A tyrosine on a target helix sits at the centre of this site, where two helices of the binder close around its ring. The target is a Cthe-2314-like HEPN domain-containing protein from Mesoplasma, possibly a single domain of it, and the design is a 71-residue minibinder. Every structure and change in binding described here is a computed prediction, not a measurement.

Target sequence: MCEIIFKNDQEKYEYEKYAYLKGKEYYHYIARQLNNFNYSCVASAIRYDLRLRYDLYHYIGLVEDMLKARVIDNKLDDDYTLENFLEKNTKTSLNEINQIIIKTHANLEYETKENLEMIRELRNKIAHFTPLIFESKTEVEEKIKALALVIPQSHKQKFIQAIKNCQKNLDIPDKSILIKL

Starting binder: MLSRETVKKLMQRLLQAAKDGNEDEYRRLFHILQDYIEGYDYDDDDDDEEDERLVDEVKELLLFVMIFINN

A model of the two together, with the target as the first chain:
């Protein structure tokens, strides 16, 4: 069994500090998946995955809010009104909103049933706190591309740039784990 | 740009507001911290590794809040 390799005492100090939150077993898991036990690479992969998951979840929230507003403003459903949402009497799943949008034909060109389902699946995957970076490209990149298509045009470039920025200043020699849009 | 100490205090206040169910307070604090990380440039030469780590810690906190508290 290989141990995490530290370049210096500063890396050891950081490991003891940050591994408390995720657990040392998680760091070894990431190292095994990378086939790379250098602390800088292991920590960088963890940070990259975290940055991705934050940005993706933030933009999924933007899409969710956009779709909810459309249901309310266009009165697409009798139960999903502004009054009901403000009173907090209604829990509205993304699935329910997606179904209303599709059945009322209020979806835009790229807001297909398939793309909205991929976005929902991506949201659920992020909420389970498992790393995205070792998932197959079909499971993750395809869903991120669906999100990029559905994001309003005014936000698309910012989203694309945010995803590109997730890898900045990180030690990631295995470029295969990087998300490419 | 907020200091590291101020950011850490805001993070603790956000967690406390969430525990207390104080929706107005944690939404306000969430947006302050969100603005902080959106203003951060990883390529900028004005920050060190500790600032980058803090930004990533804020992102982890905000992700947790989004998943379990739903801003």
């Amino acid at each position: 069994m290989c141990e995490i390799i530290f370049k210096n005492d500063q890396e050891k100090y950081e490991y003891e500090k940050y591994a408390y939150l995720k657990g040392k077993e998680y760091y070894h898991y990431i190292a095994r998946q990378l086939n790379n036990f250098n602390y800088s690479c292991v920590a960088s992969a963890i940070r990259y995955d975290l940055r991705l998951r934050y940005d993706l979840y933030h933009y999924i929230g933007l899409v969710e809010d956009m779709l909810k507003a459309r249901v309310i403003d266009n009165k697409l459903d009798d139960d999903y009104t502004l009054e009901n949402f403000l009173e907090k009497n209604t829990k509205t799943s993304l699935n329910e909103i997606n179904q209303i949008i599709i059945k009322t034909h209020a979806n835009l060109e790229y807001e297909t049933k398939e793309n909205l389902e991929m976005i929902r699946e991506l949201r659920n995957k992020i909420a389970h706190f498992t790393p995205l970076i070792f998932e197959s490209k079909t499971e993750v990149e395809e869903k991120i591309k669906a999100l990029a298509l559905v994001i309003p045009q005014s936000h698309k470039q910012k989203f694309i740039q945010a995803i590109k920025n997730c890898q900045k200043n990180l030690d990631i020699p295995d470029k295969s784990i990087l998300i490419k849009l | 740009m907020l200091s590291r100490e101020t950011v850490k205090k805001l993070m603790q206040r956000l967690l406390q507001a969430a525990k207390d169910g104080n929706e107005d307070e944690y939404r306000r604090l969430f947006h302050i911290l969100q603005d902080y990380i959106e203003g951060y440039d990883y390529d900028d030469d004005d920050d060190d590794e500790e600032d980058e780590r803090l930004v990533d810690e804020v992102k982890e906190l905000l992700l947790f809040v989004m998943i379990f508290i739903n801003n």

That tyrosine is target Tyr54. The binder meets it with Gln34 and Ile37 from helix 2, and with Lys59, Leu62, Leu63 and Met66 from helix 3. Nearby, acidic binder residues face target Lys22, Arg47, Arg51 and Lys168. All mutations are in the binder, and each mutant is compared with the current lead, initially the starting design.

When p.Met66Phe is applied, predicted binding weakens sharply. In helix 3, methionine lies against target Tyr54, Tyr57 and His58; phenylalanine keeps only Tyr57, and binder Gln34 loses its hydrogen bonds to the other two. A rigid ring probably cannot follow this surface as a flexible chain does.

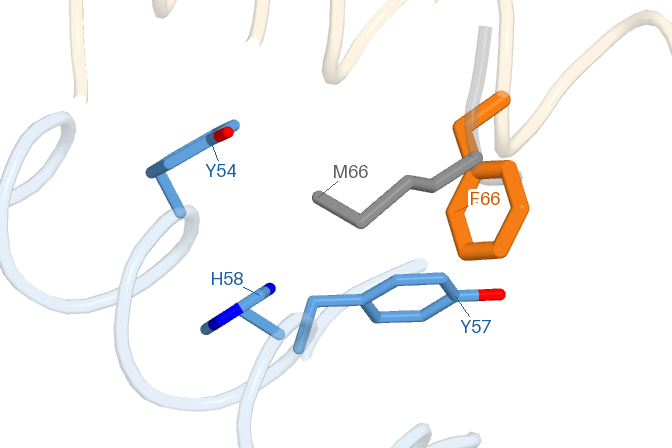
p.Met66Phe beside target Tyr54, Tyr57 and His58, with the old side chain gray, the new one orange and target residues blue. Each close-up shows one of several predicted models, with close polar atoms joined by dashes; the text goes by what most predictions agree on, which may be fewer bonds.

For p.Asp43Trp/p.Lys59Ala, modelled binding deteriorates greatly. Loop residue Asp43 forms a salt bridge with target Lys168, which the uncharged tryptophan only grazes. Ala59 still touches target Tyr54, but binder Tyr42 loses its hydrogen bond to target Arg51. Either mutation could be responsible.

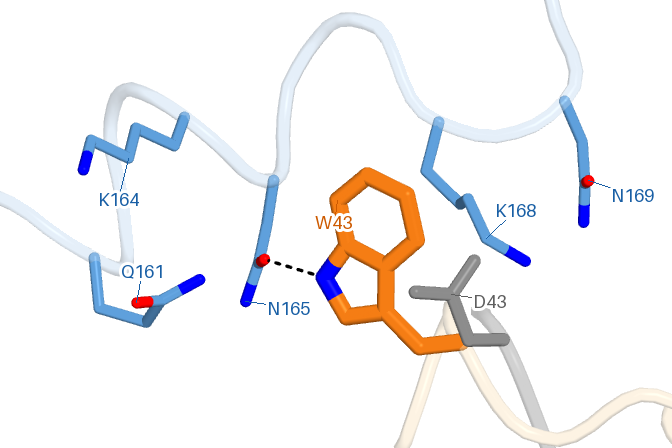
p.Asp43Trp with target Asn165, Lys168 and Asn169.

Carrying p.Asp56Tyr/p.Leu63Ile, the binder is expected to attach far less firmly. In helix 3, Asp56 pairs with target Arg47 and Arg51, while Leu63 nestles against target Arg53, Tyr54 and Tyr57. The mutant cannot be placed reliably, so its contacts are unknown. Lost charge and awkward branching near the backbone are both plausible causes.

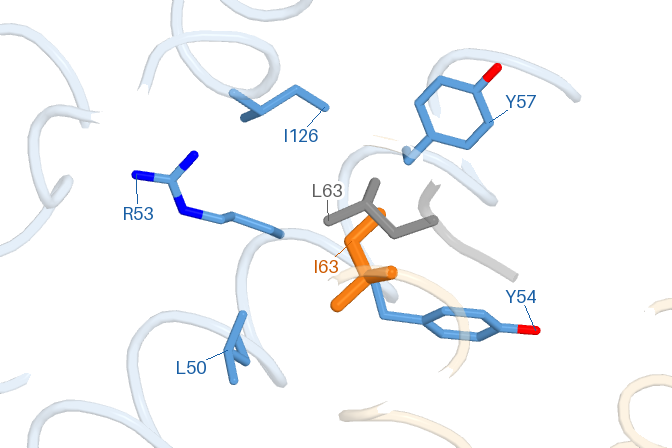
p.Leu63Ile among target Arg53, Tyr54 and Tyr57.

When p.Arg53Asn/p.Phe68Asp is applied, the predicted hold weakens. Binder Arg53, in helix 3, leans on and hydrogen-bonds to target Tyr18; asparagine bonds to target Arg47 instead. Aspartate at 68 gives up the phenylalanine's contact with target Phe129. Losing these aromatic partners seems to outweigh removing a positive charge near Arg47.

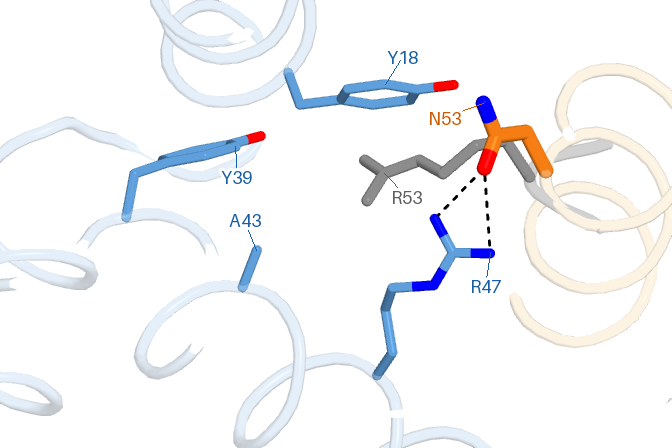
p.Arg53Asn near target Tyr18, Tyr39 and Arg47.

For p.Glu23Trp/p.Lys59Glu, computed binding falls steeply. Glu23, in helix 2, can no longer supply its salt bridge to target Lys88, and a shorter, acidic chain replaces the lysine beside target Tyr54. No dependable arrangement of the complex emerges, and the two effects cannot be separated.

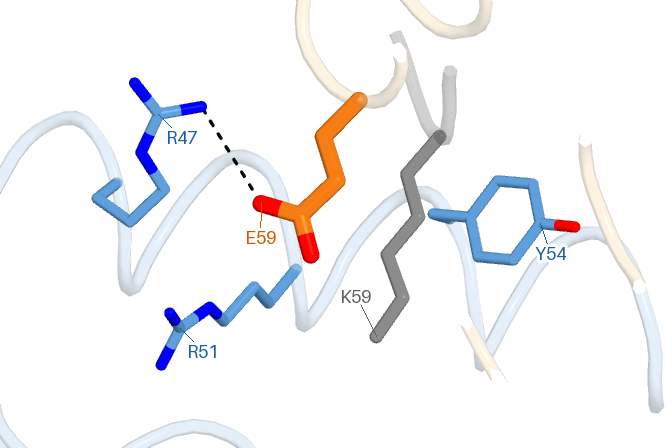
p.Lys59Glu with target Arg47, Arg51 and Tyr54.

Carrying p.Glu38Leu/p.Glu60Leu, the binder is predicted to attach less firmly. Glu38, in helix 2, only brushes target His58, and its replacement finds no lasting partner. In helix 3, Leu60 retains the glutamate's contact with target Leu50 but cannot pair with target Lys22, which may contribute to the decline.

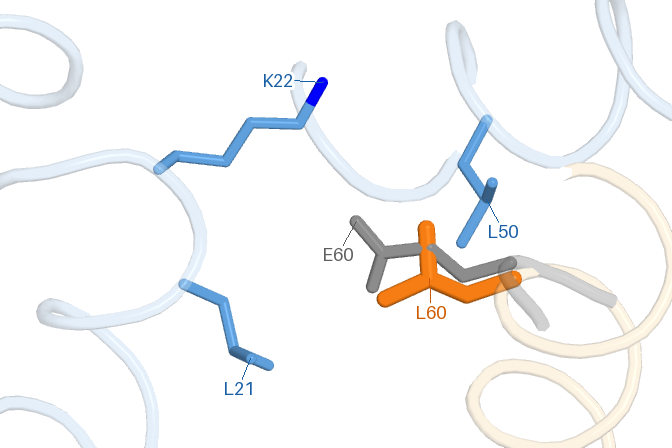
p.Glu60Leu near target Leu21, Lys22 and Leu50.

With p.Lys59Leu/p.Glu60Trp applied, contact with the target should weaken greatly. These neighbours originally reach target Tyr54 (from 59) and Lys22 and Leu50 (from 60). The mutant's position on the target is uncertain; a branched chain beside a bulky ring may crowd helix 3 away.

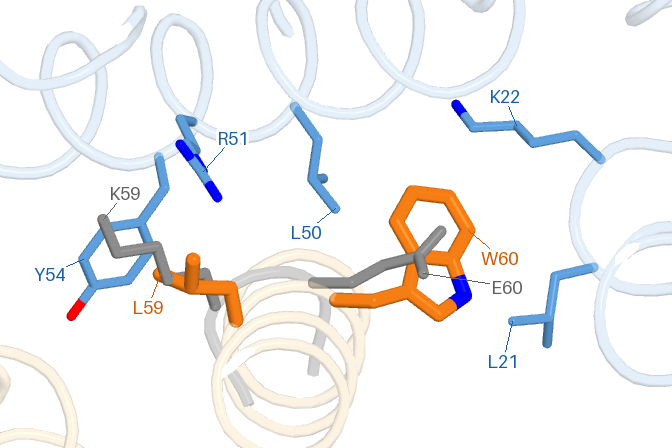
p.Lys59Leu/p.Glu60Trp with target Lys22, Leu50, Arg51 and Tyr54.

For p.Gln34His, predicted binding is essentially unchanged. Histidine preserves the glutamine's hydrogen bond to target Tyr54 and rests against target His58 instead of bonding to it. Peripheral gains and losses appear to balance, and the starting design remains the current lead.

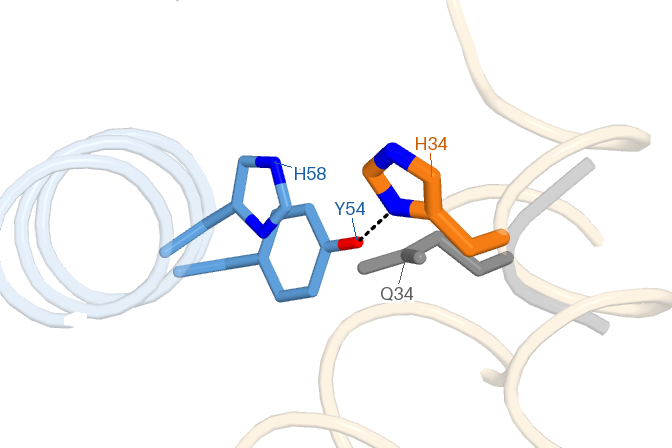
p.Gln34His beside target Tyr54 and His58.

Carrying p.Ile37Trp, the binder is expected to attach much less firmly. Isoleucine sits directly against target Tyr54, and with tryptophan there the model settles on no trustworthy complex. The likeliest explanation is too little room for so large a ring.

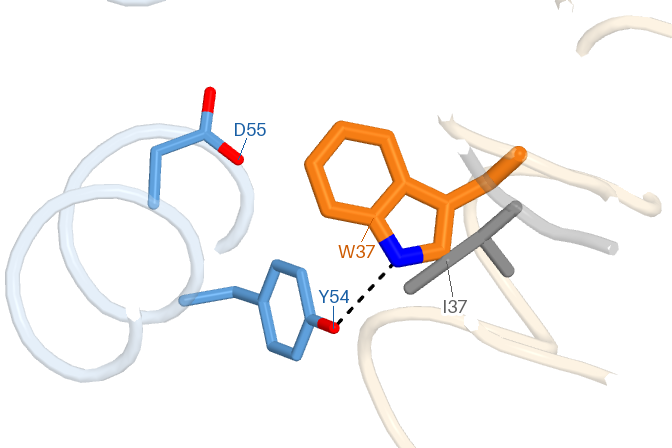
p.Ile37Trp beside target Tyr54 and Asp55.

When p.Lys59Met is applied, predicted binding strengthens, and this mutant becomes the current lead. Methionine keeps the contact with target Tyr54 and adds one with target Arg51. It is long and unbranched like lysine, but brings no positive charge near that arginine, which probably helps. The alanine, glutamate and leucine tried here each came with another mutation, so they offer no clean comparison. Elsewhere, binder Asn71 gains a hydrogen bond to target Arg123, while binder Glu60 loses its salt bridge to target Lys22.

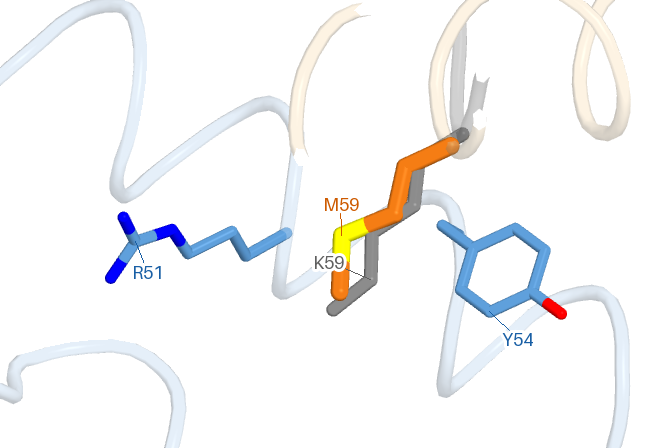
p.Lys59Met with target Arg51 and Tyr54.

For p.Gln34Ser/p.Glu49Asp, modelled binding stays about level, and neither mutation is kept. Serine scarcely reaches target Tyr54 and His58. In the loop, Asp49 drops the salt bridge to target Arg47 while remaining close to the like-charged target Glu14. The lost polar contacts seem dispensable.

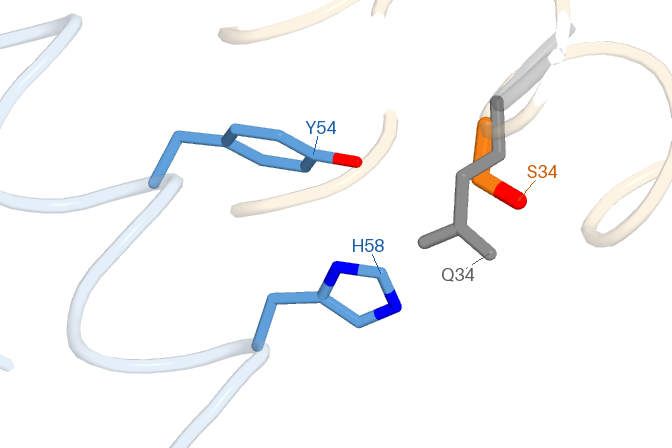
p.Gln34Ser beside target Tyr54 and His58.

Carrying p.Asp45Pro/p.Glu49His, the binder is predicted to attach more firmly, and both mutations join Met59 in the current lead. Asp45 has no lasting partner, whereas proline touches target Asn169 and may stiffen the loop. His49 makes no persistent contact, giving up both the attraction to target Arg47 and the repulsion from target Glu14. The binder's Glu60 also pairs with target Lys22 again. Neither mutation can be credited alone.

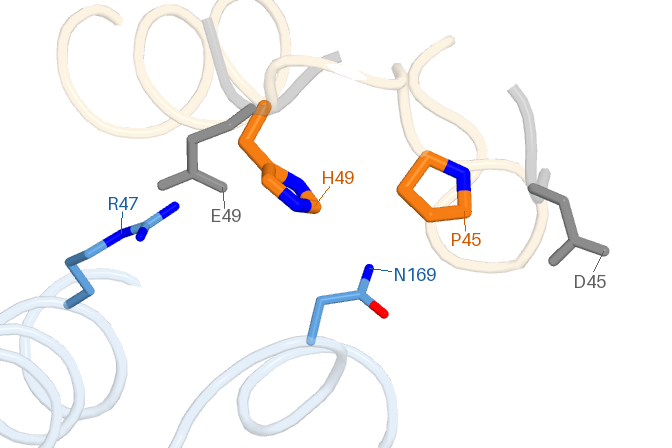
p.Asp45Pro/p.Glu49His with target Arg47 and Asn169.

When p.Glu38Asp is applied, contact with the target should persist much as before. In the current lead, Glu38 forms a salt bridge with target Lys158, and the shorter aspartate does the same, suggesting that the lysine can accommodate either length. Glutamate stays.

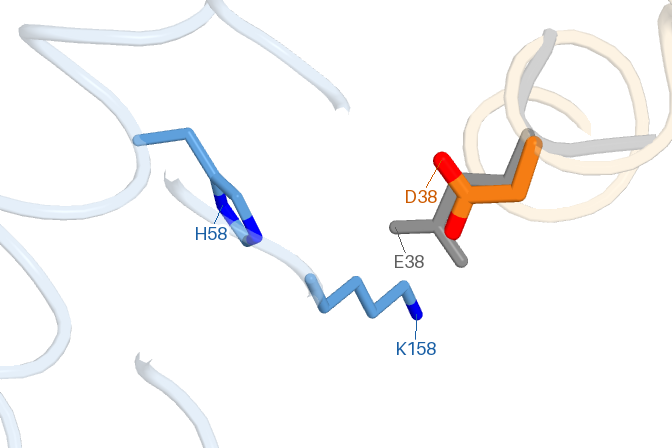
p.Glu38Asp near target His58 and Lys158.

For p.Gln34Val, computed binding holds roughly steady, and the mutation is not adopted. Valine rests against target His58 but cannot form the glutamine's hydrogen bonds to it or to target Tyr54. Together with histidine and serine, this suggests that those bonds contribute little.

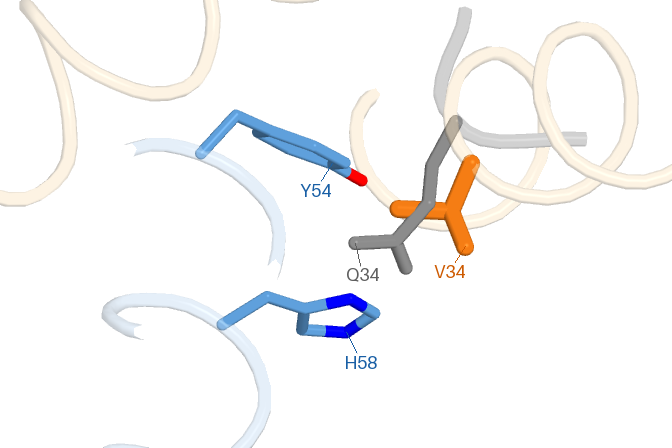
p.Gln34Val beside target Tyr54 and His58.

Carrying p.Glu60Ala, the binder is expected to attach far less firmly. Alanine still touches target Leu50 but cannot pair with target Lys22, and more distant contacts fade, including that of binder Phe68 with target Phe129. The salt bridge alone is an incomplete explanation, since the Met59 mutant improved without it. Glutamate's length and charge may together help seat helix 3.

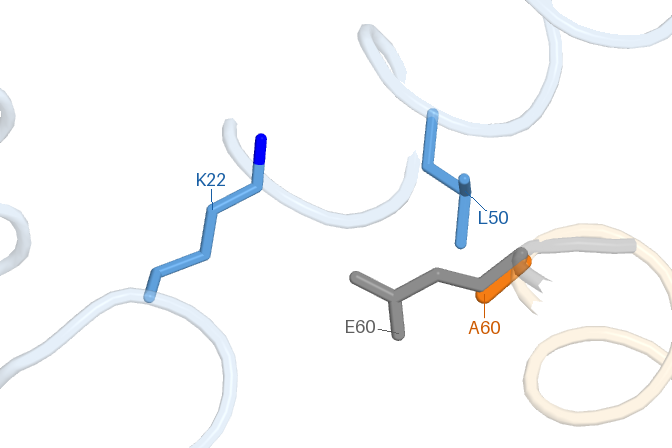
p.Glu60Ala with target Lys22 and Leu50.

The best design overall is p.Asp45Pro/p.Glu49His/p.Lys59Met. Its predicted binding is far better than that of the starting design, and its interface is modelled with confidence.

Final binder: MLSRETVKKLMQRLLQAAKDGNEDEYRRLFHILQDYIEGYDYDDPDDDHEDERLVDEVMELLLFVMIFINN

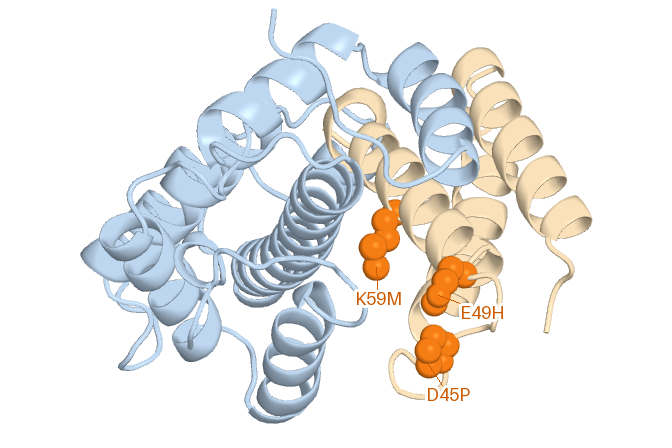
The final complex, with the target pale blue, the binder pale orange and side chains that differ from the start shown as orange spheres.

The predictions favor a close, nonpolar fit around target Tyr54, Tyr57 and His58, supplied by binder Ile37, Met59, Leu62, Leu63 and Met66, with Ile67 and Phe68 extending to target Phe129. Flexible methionine suits 59 and 66, while tryptophan at 37 and phenylalanine at 66 are best avoided.

Around that core, they favor acidic binder residues facing the target's basic ones. The clearest case is Glu60, opposite Lys22, where every replacement tried accompanies weaker predicted binding. Glu23 opposite Lys88, Asp43 opposite Lys168 and Asp56 opposite Arg47 and Arg51 also look worth keeping, as does binder Arg53 against target Tyr18, though these were changed only in double mutants. Acidity is not needed everywhere, since the loop fares better with Pro45 and His49 together. Binder position 38 accepts either acid, and position 34 tolerates polar and nonpolar side chains of modest size.